Sequence changes in a minibinder against a bacterial methionyl-tRNA formyltransferase-like protein

The starting design was a 63-residue helical minibinder that rested its first and third helices against a bacterial methionyl-tRNA formyltransferase-like protein. All structures and outcomes described here were computed, and no binding was measured.

Target sequence: MNLVEKIRQATQRIDGRYFDLPVAGREPIKRERAYCYELYHQLRLIFGDMRLTLTAEPDKRGHPDFDSHTGPNPDLILHLPGVHRYNAAVIEVECRPDLGHLKKDLKTLKLMQGIGYRRLILLLFGVDSVPWKKLIDATAAADLPLAEIVVLLHRTSGEEARLELPPNLA

Starting design: MEALLKYYHPEEREAVRRFFKRGLAAARAKTGKDLEGNRPFLALLVYLAQDEVLKHRAERAAQ

Predicted starting complex, target first:
């Protein structure tokens, strides 16, 4: 079973509460964080020995007092011990895919590609469809070809996130 | 399928085209169906093509 299929299995196990958090969870950042924690939990149950890193968002907490990093800050890094780097994955999770958020997500993926991560995943959750026009514009802005990313759409709880096919361009 | 090839570097398009054709032929052999119009299958092919391209690039770099 390949890495993306295991990620899709993990997404199916994410309870609806992580999609529709109470009033405090209506903020996109809090909802994304809760989703990421649960995805991390489900991935650990499936992989067991996978090295997983859950990181804070680039705009996490807004901590001017900390020695802030300005480099890439992906939501999840999946790394198997002793596995060739082509099996390492980076996941950017997004529940409000406007152009600005997508540009940030793809710039992070582009930077991680440059570091050597070859499985670049954009996981959209809690939206009905991929905003392809905005995503294509964001790929251009980030200089990251759409063919080099995996787009997953997790519309609602109980479903597996779906591999999405880019539109045919005239 | 030709429209999807626009997402790849020009240098890689012929290799990707052959990969897509092999995948469709294999699917037809196993299922008896022509899956060229099946969007979920095409999405799988696009994903699997990433591995093929990376392998192709690595082999060229090793030469």
């Amino acid at each position: 079973m390949n890495l993306v299929e295991k990620i899709r299995q993990a997404t199916q196990r994410i309870d609806g509460r992580y999609f529709d958090l109470p009033v405090a969870g209506r903020e996109p950042i809090k909802r994304e964080r809760a989703y990421c924690y649960e995805l991390y939990h489900q991935l650990r149950l499936i992989f067991g020995d996978m090295r997983l890193t859950l990181t804070a968002e680039p705009d996490k907490r807004g901590h001017p007092d900390f020695d802030s990093h300005t480099g890439p800050n992906p939501d999840l890094i999946l790394h198997l011990p002793g596995v060739h780097r082509y099996n390492a994955a980076v996941i950017e999770v997004e529940c409000r895919p406007d152009l600005g958020h997508l540009k940030k997500d793809l710039k992070t993926l582009k930077l991680m590609q440059g570091i050597g991560y070859r499985r670049l995943i954009l996981l959209l959750f809690g939206v009905d469809s991929v905003p392809w026009k905005k995503l294509i514009d964001a790929t251009a802005a980030a200089d990251l070809p759409l063919a080099e990313i995996v787009v997953l759409l997790h519309r609602t709880s109980g479903e597996e996130a779906r591999l999405e096919l880019p539109p045919n361009l005239a | 399928m030709e429209a999807l090839l626009k997402y790849y570097h020009p240098e890689e398009r012929e290799a990707v085209r052959r990969f897509f054709k092999r995948g469709l032929a294999a699917a037809r052999a196993k299922t008896g169906k022509d899956l060229e119009g099946n969007r979920p299958f095409l999405a799988l092919l696009v994903y699997l093509a990433q591995d093929e391209v990376l392998k192709h690039r690595a082999e060229r770099a090793a030469q």

The binder's Leu4, Arg39, Leu42 and Ala43 gathered around Leu165, in the target's C-terminal loop, while its Tyr7 lay against target Leu146, Pro166 and Leu169. Further along the third helix, Tyr47, Gln50, Asp51, Leu54 and Arg57 faced a more polar surface that included the target's Arg118, Arg119 and Glu148. Each variant was made from, and compared with, the best design so far, called the parent. Mutations always refer to the binder.

L4V shortened a first-helix leucine that packed against target Leu165. Predicted affinity fell sharply, and no reliable bound arrangement emerged. Valine has less reach than leucine and is less suited to a helix, so it may have left this hydrophobic contact poorly filled.

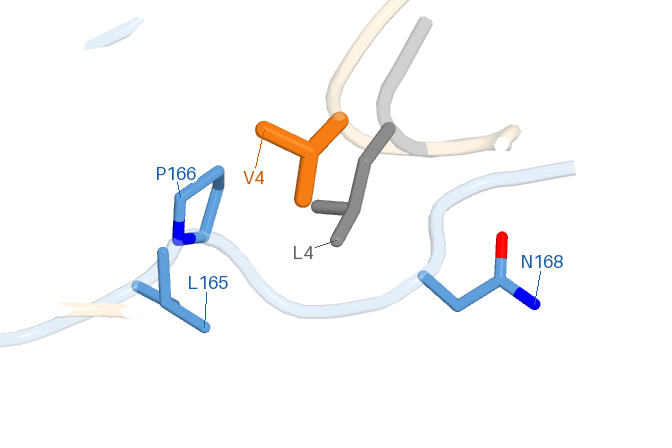
The L4V site near target Leu165, Pro166 and Asn168, with the old side chain gray, the new one orange and target residues blue. Dashes in these pictures mark polar contacts in a single prediction; the discussion ignores those that don't recur across predictions.

K6L+R57Q replaced Lys6, which hydrogen-bonded to the backbone of target Ala170, and Arg57, which formed a salt bridge with target Glu148. The pair was predicted to weaken binding greatly, leaving the binder's placement uncertain. Leucine has no side-chain donor and glutamine no charge, and either loss could have contributed.

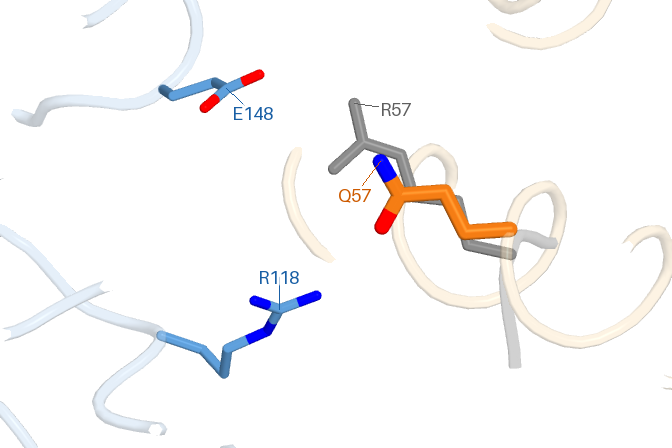
R57Q, overlaid on the parent's pose, with target Arg118 and Glu148.

L54R exchanged a third-helix leucine lying against target Arg118. This variant ranked better and became the parent. Arg54 kept that packing and added a hydrogen bond to the Arg118 backbone, while the binder's Tyr47 gained one to target Arg119. The new bonds apparently outweighed the cost of placing a positive charge beside both target arginines.

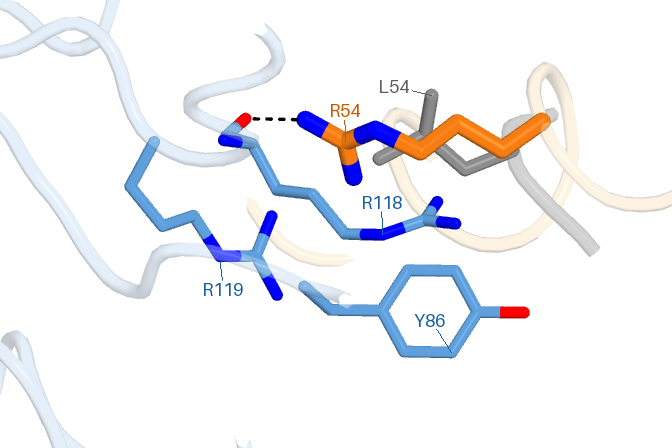
L54R with target Tyr86, Arg118 and Arg119.

H9R altered a histidine, in the loop after the first helix, that had no persistent target contact. Predicted affinity was essentially unchanged, and the parent was retained. Arg9 formed a salt bridge with target Glu148, but the binder's Tyr47 lost its packing on target Leu163, perhaps offsetting the gain.

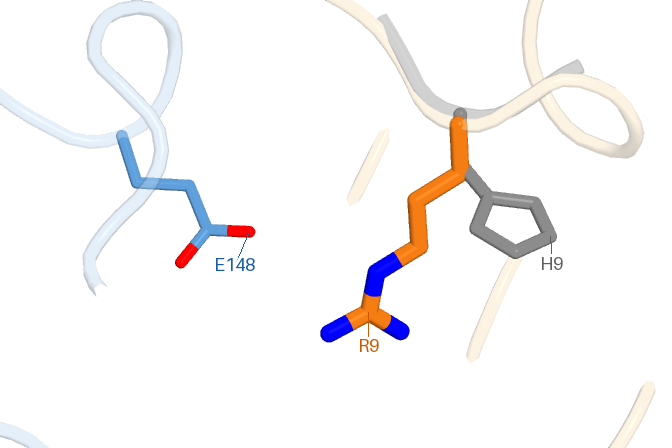
H9R with target Glu148.

L24F+R39P+P40K+L42I changed two residues without lasting target contacts, Leu24 and Pro40, and two that packed on target Leu165, Arg39 and Leu42. The predicted effect was strongly negative, with no dependable model of the complex. Shifting the proline and introducing a β-branched isoleucine may have distorted this part of the third helix.

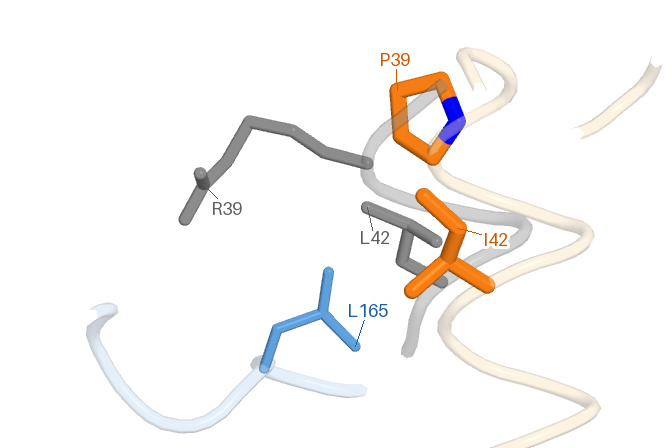
L42I and R39P with target Leu165.

K6E+L42I+Q50N+D51E involved Lys6, by now resting on target Leu169, and Leu42, on target Leu165. It also replaced Gln50, which hydrogen-bonded to target Arg119 and the backbone of Ala147 and Ile149, and Asp51, the salt-bridge partner of Arg119. The variant ranked far worse and could not be placed with confidence. Asparagine and glutamate preserve the original chemistry but alter its reach, which may matter in a closely fitted polar network, although the other two mutations could equally be responsible.

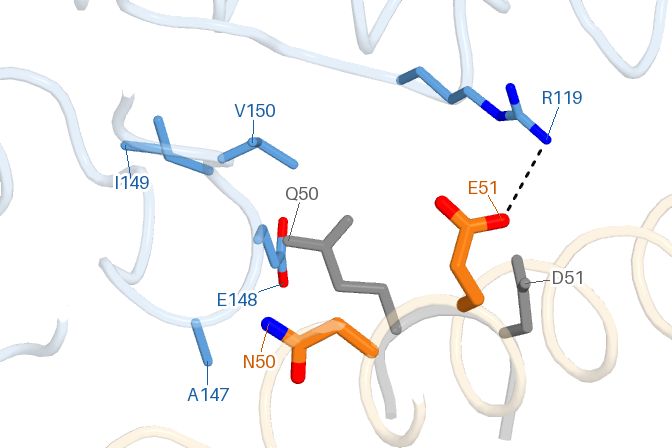
Q50N and D51E with target Arg119, Ala147, Glu148, Ile149 and Val150.

K6F+R39I put hydrophobic side chains in place of Lys6 and Arg39, which touched target Leu169 and Leu165, respectively. The mutations were predicted to impair binding severely, and the bound position was unresolved. Hydrophobic neighbors on the target evidently did not guarantee a gain, possibly because these positions also face solvent.

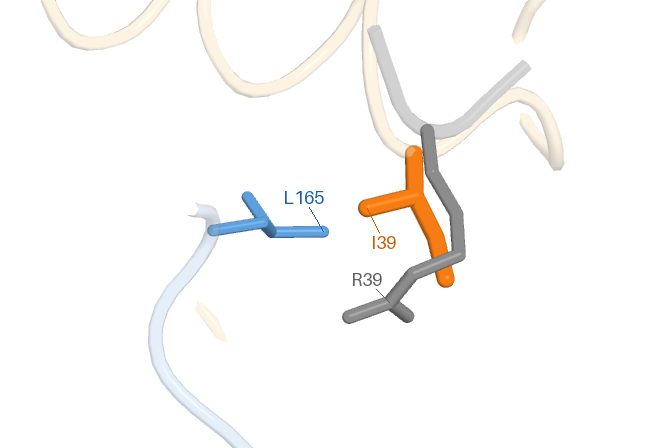
R39I, overlaid on the parent's pose, with target Leu165.

L44Q made a polar residue of a third-helix leucine that only grazed target Leu163. The variant ranked about level with the parent and was not kept. Gln44 packed on Leu163 and hydrogen-bonded to target Glu5, while the bond from the binder's Tyr47 to target Arg119 disappeared, suggesting a roughly even trade.

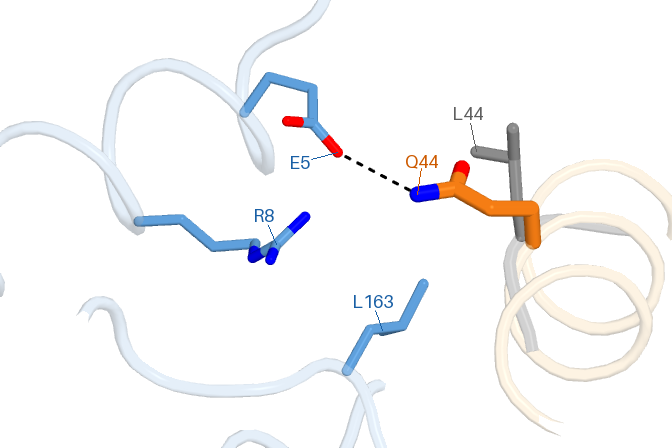
L44Q with target Glu5, Arg8 and Leu163.

A3T+L4M+Y7F+R57N replaced Ala3, Leu4 and Arg57, which met target Asn168, Leu165 and Glu148, respectively. It also changed Tyr7, which lay among target Leu146, Pro166, Pro167 and Leu169 and hydrogen-bonded to the Pro167 backbone. Predicted affinity fell steeply, and no trustworthy complex was obtained. Removing the tyrosine hydroxyl and the arginine charge were plausible causes, but neither was tested alone.

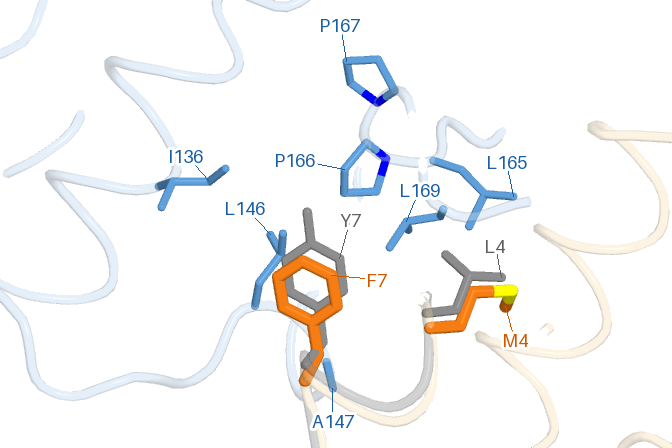
Y7F and L4M with target residues including Leu146, Leu165, Pro166 and Pro167.

A3G+R39E removed the methyl group that touched target Asn168 and reversed the charge of a residue lying on target Leu165. Together they were predicted to strengthen binding, and both were carried forward. Gly3 made a backbone-to-backbone hydrogen bond with target Leu169, and Glu39 still packed on Leu165. The binder's Lys6 regained its bond to target Ala170 and Gln50 packed on target Glu148, although Tyr47 lost its bond to target Arg119. Glycine may have let the target's tail approach more closely, but the two contributions could not be separated.

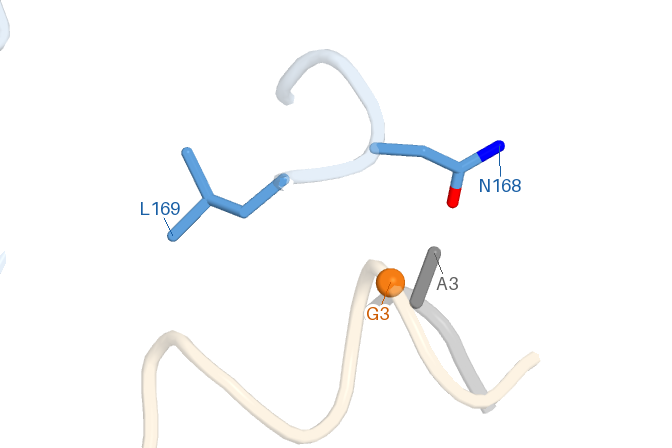
A3G with target Asn168 and Leu169.

E12D shortened a second-helix glutamate that did not regularly touch the target. The predicted effect was neutral, so the parent stood. Asp12 likewise stayed clear of the target, as might be expected of a conservative change outside the interface.

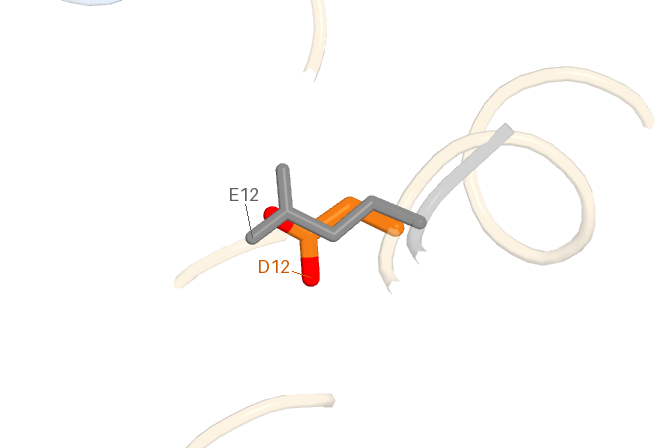
E12D, with no target residue close enough to be drawn.

Y7A+A43G removed the ring that lay against target Leu146 and the Pro166 to Leu169 stretch, along with the methyl group that touched target Leu163 and Leu165. This variant ranked much worse, without a credible binding position. Both mutations probably left gaps in hydrophobic packing, and glycine may also have loosened the third helix.

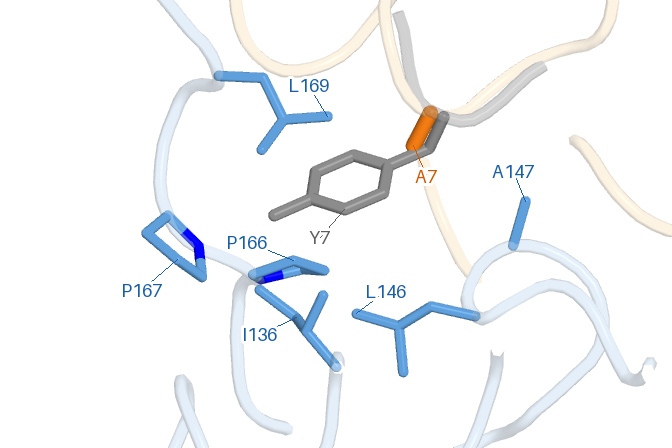
Y7A, overlaid on the parent's pose, with target residues including Leu146, Pro166, Pro167 and Leu169.

Y7H+Q50E+D51P+R54E changed the same tyrosine, together with Gln50 and Asp51, both bonded to target Arg119, and Arg54, bonded to the backbone of target Arg118. A large fall in predicted affinity followed, and the complex was poorly defined. Although glutamates might seem to suit the target's arginines, they cannot donate hydrogen bonds to backbone carbonyls. Proline also removed a salt-bridging group and probably disrupted the helix.

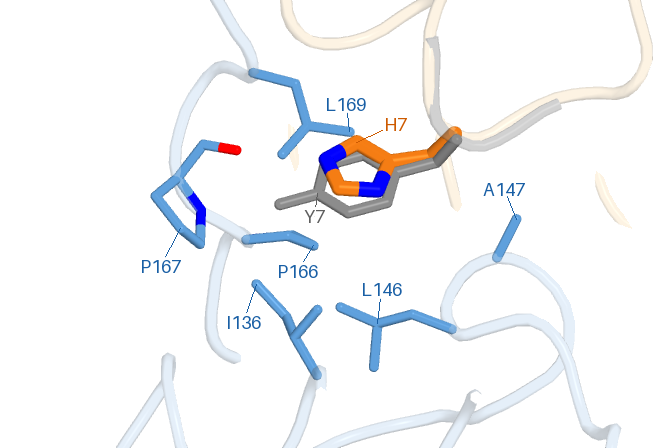
Y7H, overlaid on the parent's pose, with target residues including Leu146, Pro166, Pro167 and Leu169.

L42W+Q50T enlarged a leucine touching target Leu165 and shortened the glutamine that linked target Arg119 with the Ala147 and Ile149 backbone. Binding was predicted to weaken markedly, with no clear docking arrangement. Tryptophan may have crowded the hydrophobic cluster, and threonine was probably too short to span the glutamine's partners.

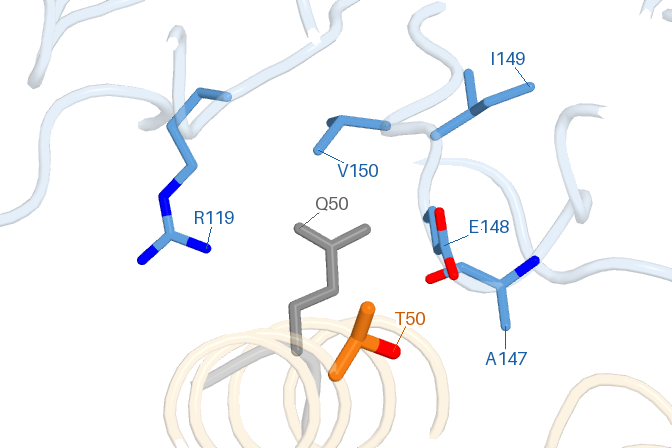
Q50T, overlaid on the parent's pose, with target Arg119, Ala147, Glu148, Ile149 and Val150.

Y8F+A43P took the hydroxyl from a loop tyrosine resting on target Ala147 and placed proline where alanine met target Leu163 and Leu165. The predicted effect was again strongly negative, and the binder's position was indeterminate. Proline within the third helix seemed the likelier cause, since phenylalanine retains the ring, but this remained an inference.

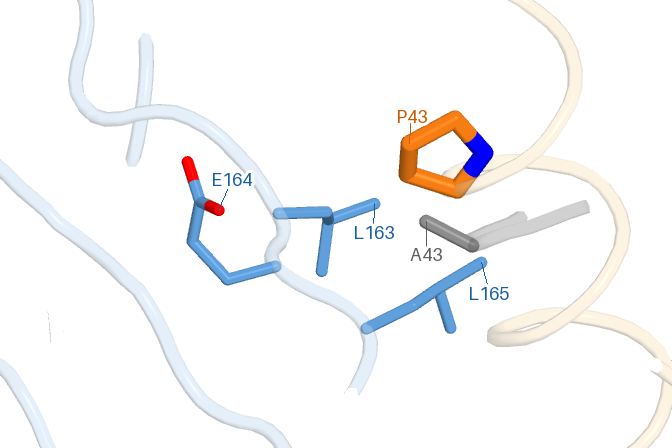
A43P with target Leu163, Glu164 and Leu165.

L4A+E39K+Q50M+R57K altered Leu4 and Glu39, both on target Leu165, the hydrogen-bonding Gln50 beside target Arg119, and Arg57, paired with target Glu148. The variant ranked far below the parent and yielded no convincing complex. Alanine, like valine earlier, offered less hydrophobic bulk at position 4, while methionine could not reproduce the bonds of an amide.

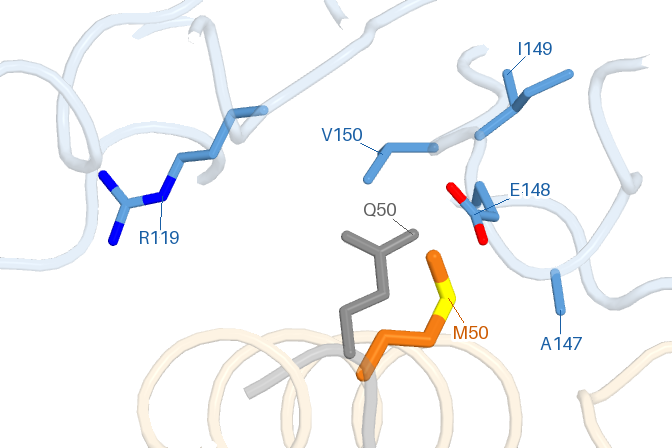
Q50M with target Arg119, Ala147, Glu148, Ile149 and Val150.

E39P+L44Q+H56R+A62R changed Glu39, on target Leu165, Leu44, at the margin of target Leu163, and two residues without sustained target contact, His56 and Ala62. The set was predicted to impair binding substantially, and its placement was unreliable. Because L44Q alone had been tolerated in an earlier parent, suspicion fell on proline at position 39, also present in another poorly ranked variant, though the added arginines could not be excluded.

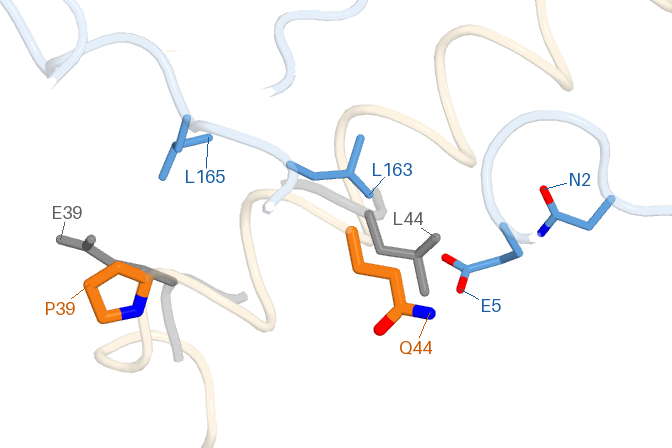
L44Q and E39P with target Asn2, Glu5, Leu163 and Leu165.

H9R+E12D+A15P+L44Q replaced His9, Glu12 and Ala15, none of which held a target contact, and Leu44, which brushed target Leu163. Predicted affinity rose, and all four mutations were kept. Arg9 formed salt bridges with target Asp143 and Glu148, hydrogen-bonded to the Asp143 backbone and packed on Pro145, despite the nearby positive charge of target Lys110. Gln44 again engaged target Glu5 and Leu163, and the binder's Tyr7 added packing on target Ala147. Asp12 sat near the like-charged target Glu148, Pro15 made no contact, and the binder's Gly3 and Lys6 lost their bonds to the target's tail. Three of these mutations had been neutral individually, so the gain may have come from their combination or from Pro15 reshaping the approach of Arg9.

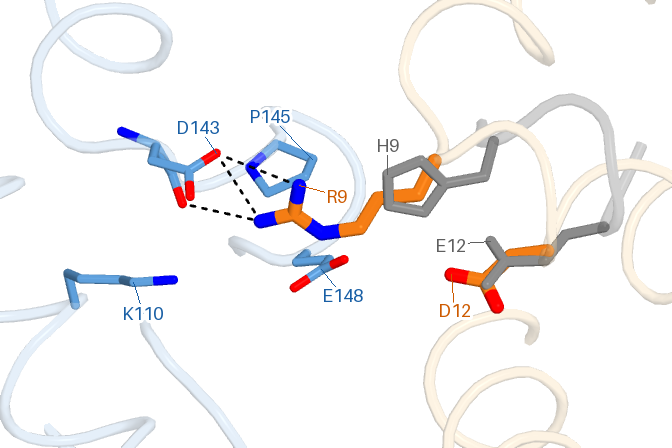
H9R and E12D with target Lys110, Asp143, Pro145 and Glu148.

This variant, A3G+H9R+E12D+A15P+R39E+L44Q+L54R relative to the start, was the best overall. It ranked far better than the starting design and had a confidently predicted interface.

Final design: MEGLLKYYRPEDREPVRRFFKRGLAAARAKTGKDLEGNEPFLAQLVYLAQDEVRKHRAERAAQ

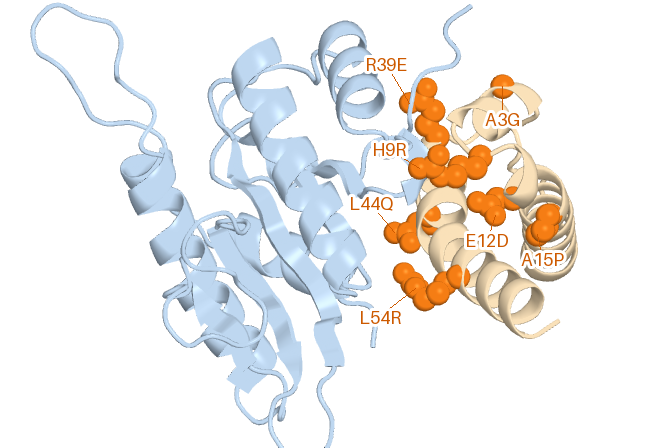
The final complex, with the target pale blue, the binder pale orange and side chains that differ from the start as orange spheres.

Taken together, the predictions favored a close hydrophobic fit around the target's Leu163 to Pro167 segment, supplied by the binder's Leu4, Leu42 and Ala43 and by Tyr7, with both its ring and its hydroxyl. Binder Tyr8 covered target Ala147, and Tyr47 lay on target Val4, Arg119 and Val150 while bonding to Asn2. On the polar side, the favored binder residues were Gln50 for the target's Arg119 and the backbone of its Ala147 and Ile149, Asp51 for Arg119, Arg54 for the Arg118 backbone and Arg57 for Glu148. Arg9 facing target Asp143 and Glu148, Gln44 facing target Glu5, and Gly3 with Glu39 were favored only in combinations.

The predictions disfavored shortening Leu4 and, less certainly because the mutations came in groups, replacing Tyr7, Leu42, Ala43, Gln50 or Arg57, making positions 6 and 39 hydrophobic, or adding proline to the third helix. The designs that ranked better kept these central contacts and added polar ones at their edges.